Scientist: The target is the bacterial large ribosomal subunit protein uL22: MLKESKCQVKFIRQSPYKVRFVLDSVRGKKVNYALSSLNFSNKKAAVFIQKALNSAVSNFSQANENFDSDLLYVKEAFVDEGPKIKRFRPRAMGRASKILKRTSHLTVVVGEKGK

The starting binder is: SYKKLKKKATKAAKKFLKLYVKGKKGKAKKFLIKFLNKLSFSDMKKLYAIAYITFLKEIQKVKKDKKLYKIYKKAMKKYIKIFNKVFKEKEAKQ

The two are predicted to dock like this:
């Protein structure tokens, strides 16, 4: 029986700052709160965090058939900086400017309180 | 109370799934909309996670049946779509 389940979502095309902003609102919270909060959020980052949280909860469910969902919580949640992606934006007179798009690696760990 | 809501939400999610799997998708939708419309906005906010986890547990029970697993996942997606629509309608009335 696993005490926790983890999911990583890598190469998120959003800056670590933007992902952390939303992640901070659900870190340490009950999964029931986090699932609802992310589903009703209008933030772009919520989609990626919801994907990670859904996968972590699903992994926990697969490993632990008899768990109390009301005791599930976001045990750990953090964002690492991923590689920067080179992009070109069209500019006047046939030019293109180089931009570096930041990416993120998101980790979400769920556990059952009291275990 | 939360315990009463959890029981009702779990039962409703399982009934929706049962109807959907039987091919009675219209009946499943009608049942769910009626159930959700009876809930307060506060209760409906609490219900999302209960229903989501109920579906995850039911999907796990059928993971070895590839066809049924796919149907259960589709049912969950349909449930969430209907839920979010009713939720937005209730939210606008606050």
């Amino acid at each position: 029986m696993l005490k926790e389940s983890k999911c990583q979502v890598k190469f998120i095309r959003q800056s670590p700052y933007k992902v952390r902003f939303v992640l901070d609102s659900v870190r340490g919270k009950k999964v029931n709160y986090a699932l609802s909060s992310l589903n009703f959020s209008n933030k772009k980052a919520a989609v990626f965090i919801q994907k990670a949280l859904n996968s972590a909860v699903s992994n926990f469910s697969q490993a632990n058939e008899n768990f109390d969902s009301d005791l599930l919580y976001v045990k750990e949640a953090f964002v690492d900086e991923g590689p920067k992606i080179k992009r070109f934006r069209p500019r006047a007179m046939g030019r293109a400017s180089k931009i570096l798009k930041r990416t993120s690696h998101l980790t979400v760990v769920v556990g059952e309180k009291g275990k | 109370s939360y315990k009463k809501l959890k029981k009702k939400a779990t039962k409703a999610a399982k009934k929706f799934l049962k109807l959907y799997v039987k091919g009675k998708k219209g009946k499943a939708k009608k049942f769910l909309i009626k159930f959700l419309n009876k809930l307060s906005f506060s209760d409906m906010k609490k219900l999302y996670a209960i229903a989501y986890i109920t579906f995850l547990k039911e999907i796990q029970k059928v993971k070895k049946d590839k066809k049924l697993y796919k149907i259960y996942k589709k049912a969950m997606k349909k449930y969430i779509k209907i839920f979010n629509k009713v939720f937005k309608e209730k939210e606008a009335k606050q």

Colleague: Every structure and binding outcome here comes from computation, not measurement.

Scientist: In the first step, the binder's F87, in helix 4, rests against the target's F40. How does the mutation F87->I change binding?

Colleague: It is predicted to erode binding, so F87 stays. Isoleucine still reaches F40, but the binder's K45 now touches F40 too, and its Y48 loses a hydrogen bond to the target's N39. A flat ring probably suits F40 better than a branched chain.

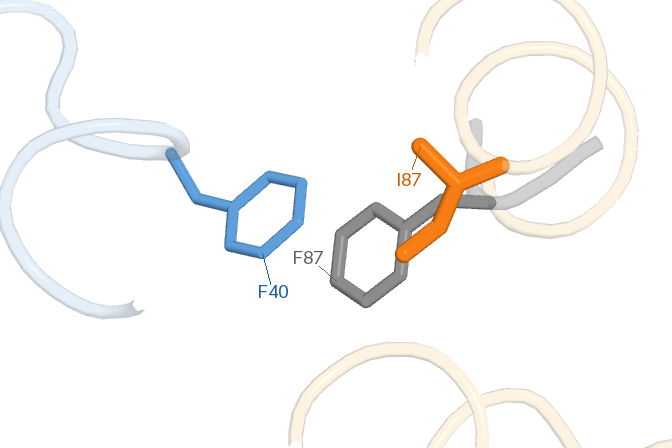
F87->I beside the target's F40, with the old side chain gray, the new one orange and target residues blue. Only one of the repeated predictions is pictured each time, with dashes for its possible hydrogen bonds; the discussion ignores those that don't recur across predictions.

Scientist: The binder's A49, in helix 3, lies against the target's N32 and L35. What happens with A49->V?

Colleague: Predicted binding deteriorates sharply, and we keep alanine. No reliable bound arrangement emerges, so I can only infer that valine's extra methyl groups crowd the target's helix.

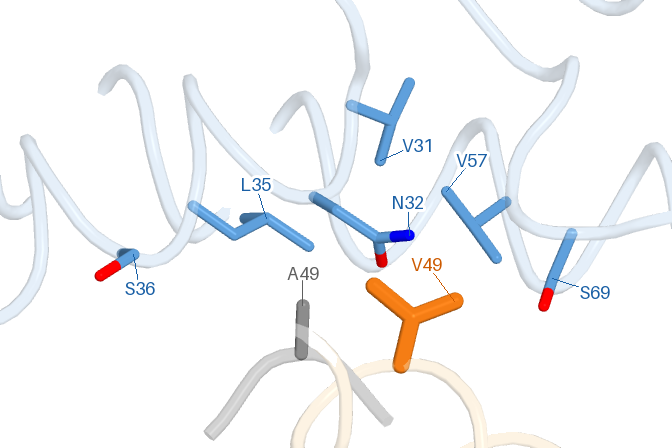
A49->V with the target's N32, L35 and S36.

Scientist: Next door, the binder's Y48 touches the target's L35, N39 and F40, and hydrogen-bonds to N39 and Q50. Would Y48->T make it worse or better?

Colleague: Much worse, by prediction, so Y48 stays. The binder's placement becomes uncertain. Threonine has a hydroxyl, but is probably too short to span those residues.

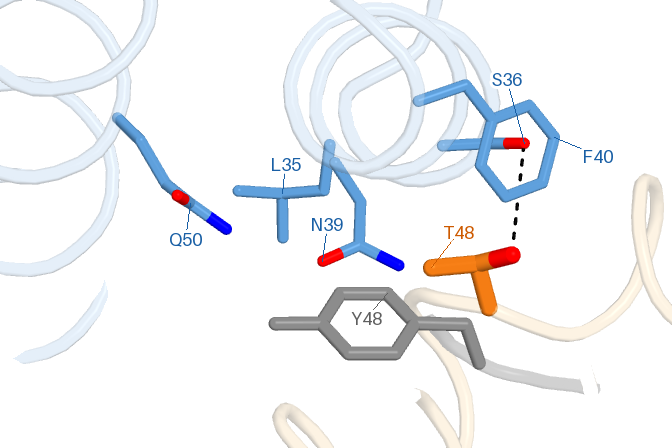
Y48->T with the target's L35, N39, F40 and Q50.

Scientist: Does it bind better with Y48->G, removing that side chain altogether?

Colleague: No, it is expected to bind far worse, again without a dependable pose. Glycine offers nothing in place of the ring and can also destabilize a helix. We keep tyrosine.

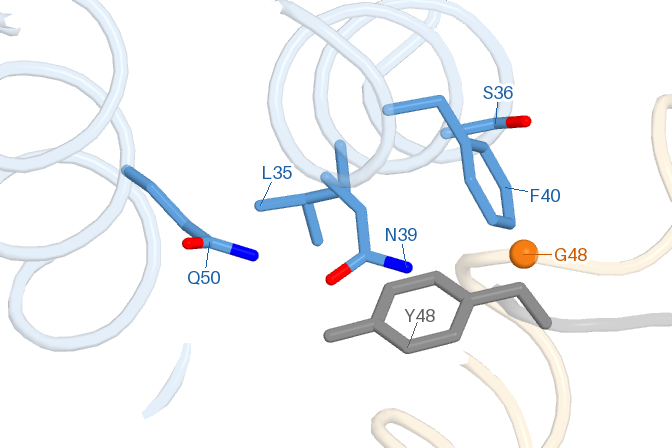
Y48->G with the target's L35, N39, F40 and Q50.

Scientist: The binder's Y52, a turn along helix 3, contacts the target's L35 and N54, with a hydrogen bond to N54. What does Y52->F do?

Colleague: It boosts predicted binding and joins the parent sequence. The ring keeps both neighbors but gives up the hydrogen bond. Elsewhere, the binder's Y2 gains a hydrogen bond to the target's N32, while Y48 loses its bond to N39. Perhaps the hydroxyl at 52 does not repay the cost of shedding its water.

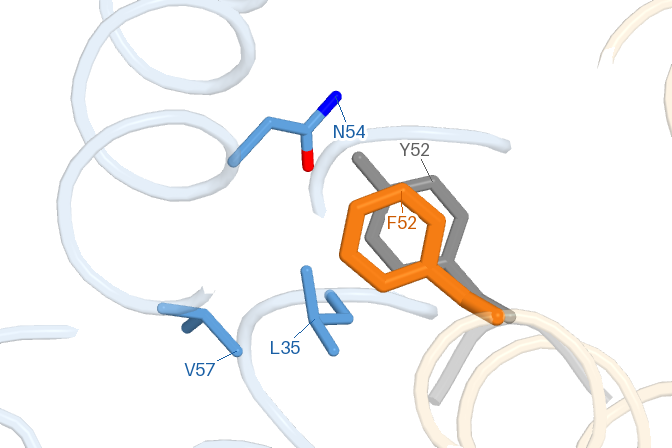
Y52->F with the target's L35, N54 and V57.

Scientist: Back at the binder's A49, against the target's N32 and L35, what happens with A49->I?

Colleague: Modelled binding falls steeply, so alanine remains. No convincing complex forms. Like valine, isoleucine branches close to the backbone, where there seems to be little room.

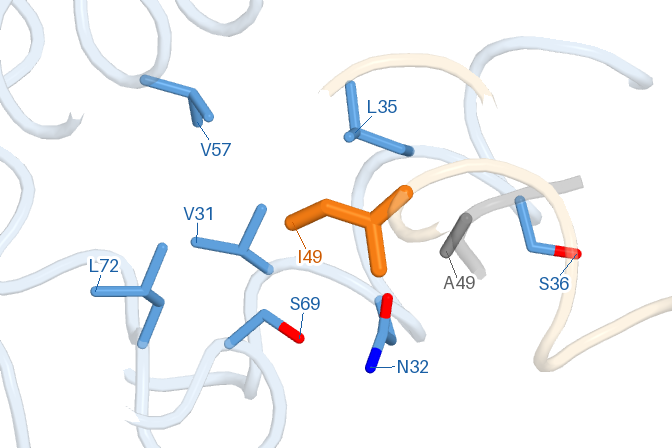
A49->I with the target's V31, N32, L35 and S36.

Scientist: The binder's L56, in helix 3, sits against the target's V57 and S58. Is L56->V worse or better?

Colleague: Better, the prediction says, and it enters the parent sequence. Valine only grazes the target's V57, S58 and S61. The binder's F52 now reaches V57, while its I53 loses touch with the target's F67. The shorter side chain may let the neighboring ring settle closer.

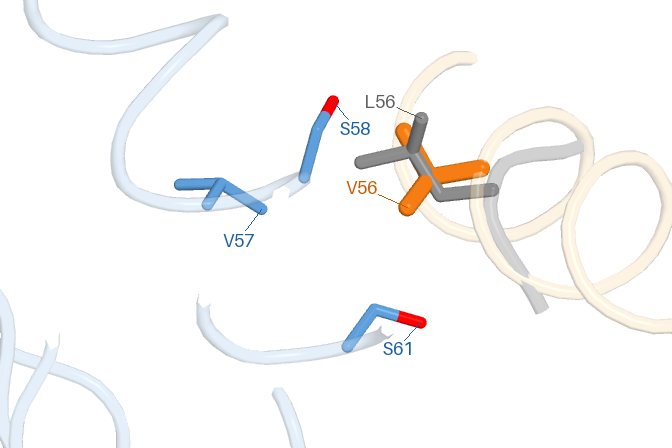
L56->V with the target's V57, S58 and S61.

Scientist: Further along that helix, the binder's Q60 touches the target's Q62. Does it bind better with Q60->A?

Colleague: Yes, binding is predicted to improve, and the parent sequence takes this mutation too. Alanine still touches Q62, and the binder's K63 gains a hydrogen bond to the Q62 backbone. A small, helix-favoring residue plausibly allows a closer approach.

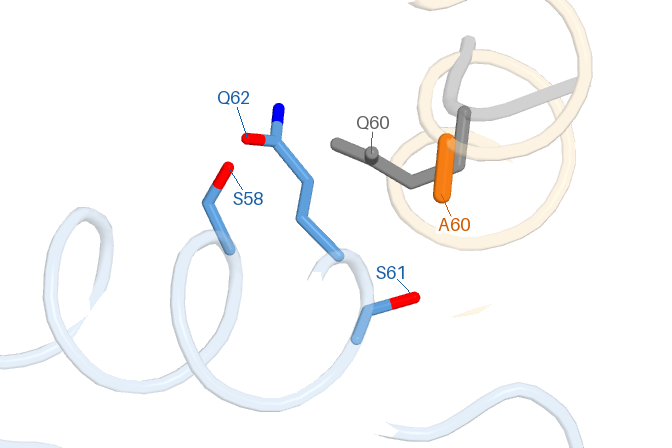
Q60->A with the target's S58, S61 and Q62.

Scientist: How does F87->Y change things, where the binder's ring meets the target's F40?

Colleague: It leaves computed binding about as is, so F87 stays. Tyrosine keeps the F40 contact, though the binder's K45 loses its own. The ring seems to be what matters, with the hydroxyl adding little.

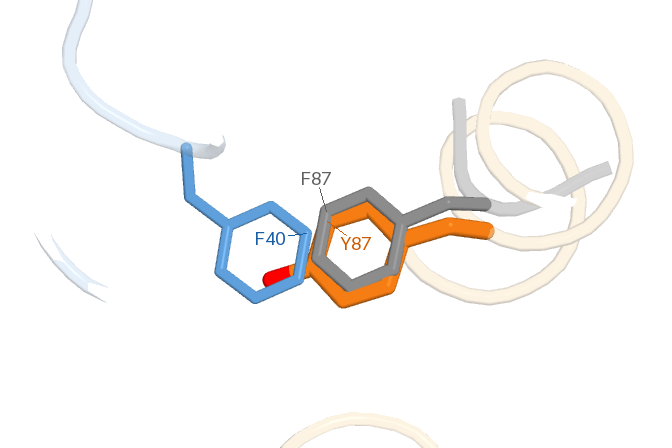
F87->Y beside the target's F40.

Scientist: What happens if A49->V comes on the current parent sequence, where the binder's alanine still faces the target's N32 and L35?

Colleague: Predicted binding drops a long way, and alanine stays. This time there is a pose, with valine touching N32, L35 and S36. But the binder's Y2 loses its contact and hydrogen bond with the target's D70, and K45 loses its backbone hydrogen bond to S36. The added bulk may wedge the proteins apart.

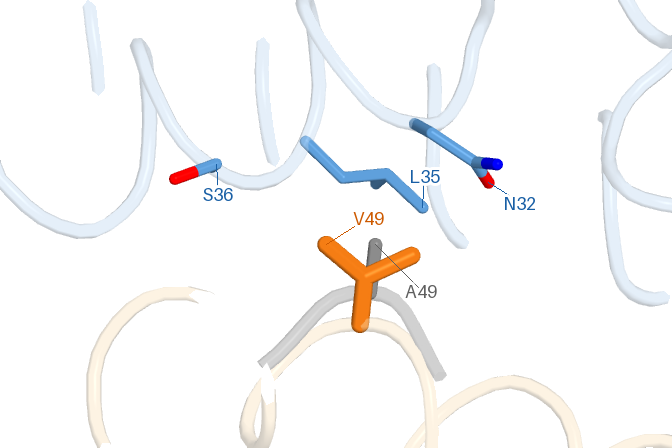
A49->V in the updated binder, with the target's N32, L35 and S36.

Scientist: Would F87->L be worse or better for the binder's contact with the target's F40?

Colleague: Binding is expected to be worse, so we keep F87. Leucine still touches F40 and no other contact changes, so the contacts alone don't explain it. With isoleucine and tyrosine, though, it suggests a preference for an aromatic ring.

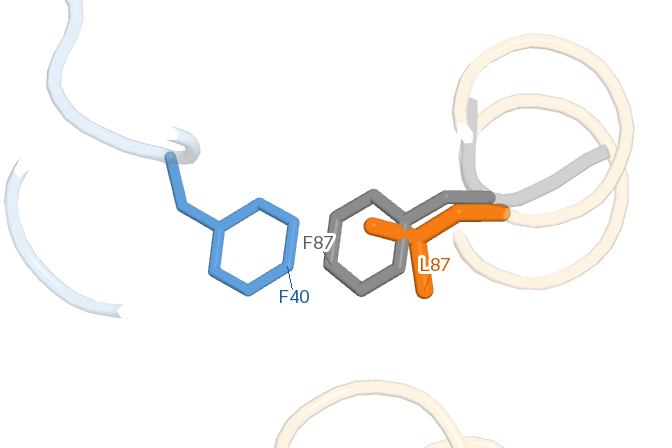
F87->L beside the target's F40.

Scientist: The binder's F83, also in helix 4, leans on the target's F40 as well. Does F83->V bind better?

Colleague: No, about the same in the prediction, and F83 stays. Valine only brushes F40, but the binder's Y48 picks up contact there, and Y2 hydrogen-bonds to the target's N32. Those shifts may compensate for the missing ring.

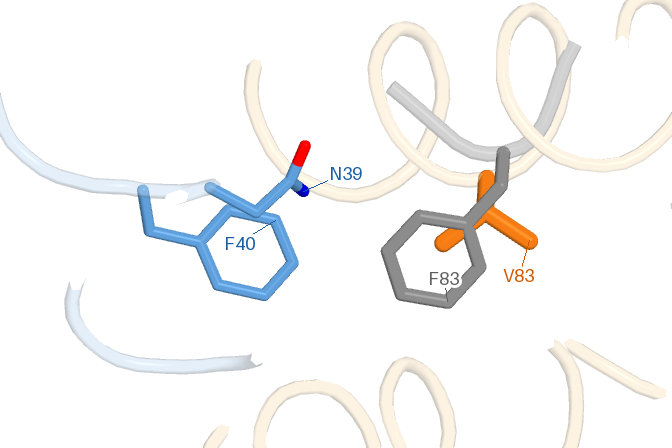
F83->V with the target's N39 and F40.

Scientist: In helix 3, the binder's K57 lies along the target's loop residue F67 and hydrogen-bonds to its backbone. What does K57->R do?

Colleague: It makes little difference to modelled binding, so lysine remains. Arginine keeps both interactions, presumably because either long, positive side chain can reach that backbone.

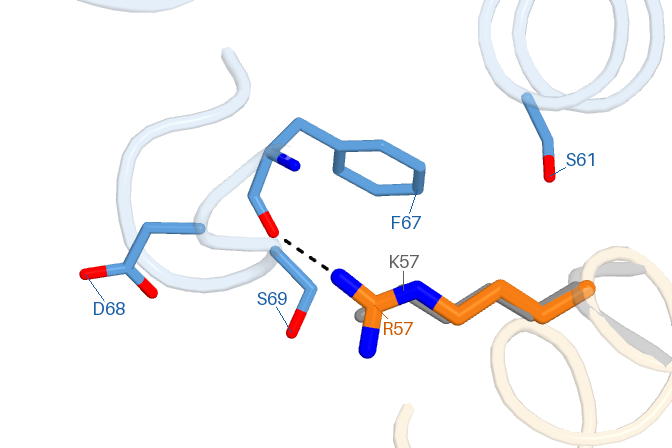
K57->R with the target's S61, F67, D68 and S69.

Scientist: What happens with A49->Y, replacing the binder's methyl against the target's N32 and L35 with a ring?

Colleague: Predicted binding deteriorates badly, and we keep alanine. Tyrosine touches both residues, but the binder's I53 loses the target's L35, and K45 loses F40. Since tyrosine lacks valine's early branch, size itself is the likely problem.

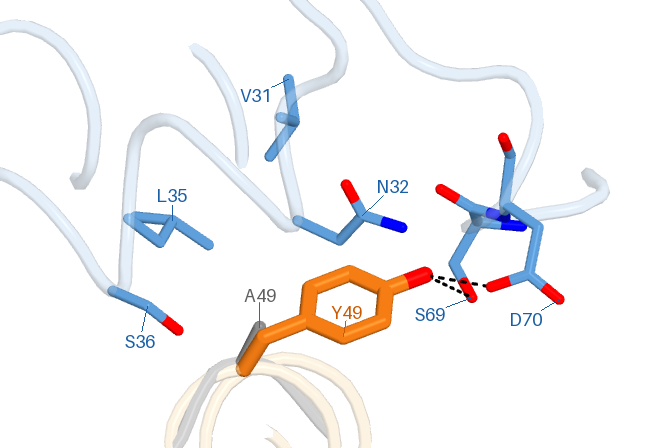
A49->Y with the target's N32, L35, S36 and D70.

Scientist: The binder's M44, in helix 3, only skims the target's F40. Is M44->A worse or better?

Colleague: Neither, by prediction, so M44 stays. Alanine makes no lasting contact with the target, which suggests the methionine contributes little.

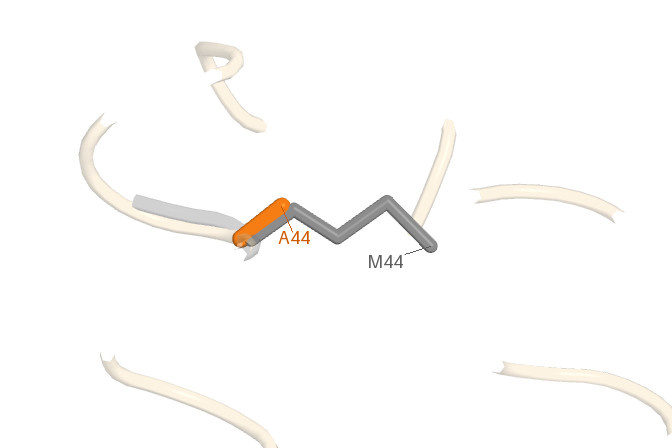
M44->A, with no target residue near enough to be drawn.

Scientist: The binder's K45 touches the target's F40 and has a backbone hydrogen bond to S36. Does it bind better with K45->V?

Colleague: No, expected binding is about level, and lysine stays. Valine preserves both interactions, so the charge seems unnecessary for them.

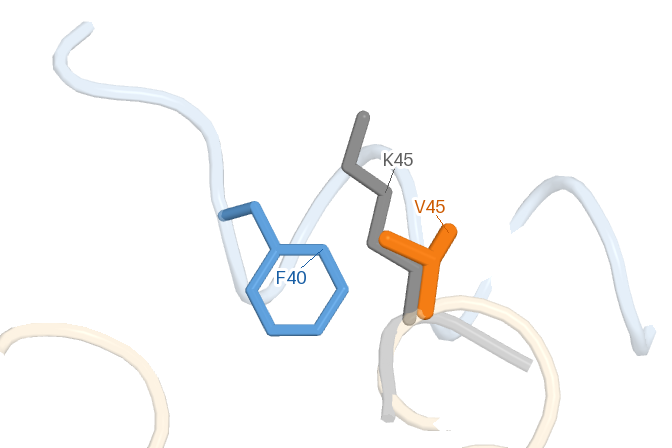
K45->V beside the target's F40.

Scientist: Which design is best overall?

Colleague: The one carrying Y52->F/L56->V/Q60->A, which is predicted to bind far better than the start, with a confidently modelled interface. Its sequence is: SYKKLKKKATKAAKKFLKLYVKGKKGKAKKFLIKFLNKLSFSDMKKLYAIAFITFVKEIAKVKKDKKLYKIYKKAMKKYIKIFNKVFKEKEAKQ

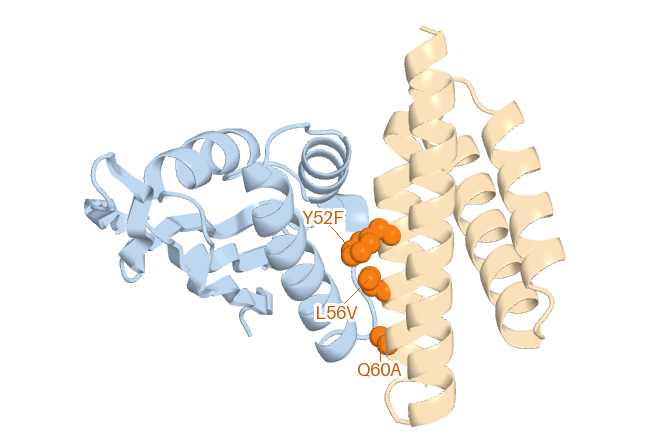
The final complex, with the target pale blue, the binder pale orange and the side chains that differ from the start as orange spheres.

Scientist: So what does this target want from a binder?

Colleague: The predictions favor an interface carried by the binder's helix 3, with large and small side chains in particular places. Keep tyrosine at 48 to reach the target's L35, N39 and Q50, and alanine at 49 against N32 and L35. Phenylalanine is preferred to tyrosine at 52, against L35, N54 and V57. Smaller residues do better beyond it: valine at 56 near S58 and S61, and alanine at 60 against Q62.

At binder position 57, lysine or arginine serves the target's F67, and in helix 4, position 87 favors an aromatic ring against F40. Positions 44, 45 and 83 tolerate the replacements tried. The binder's Y2 and K6 also engage the target's D70, I53 meets L35, F67 and S69, and N84 bonds to N39, though none of these is tested by mutation.

Above all, the predictions argue against enlarging the binder's A49 or cutting down its Y48, and less strongly against an aliphatic side chain at 87.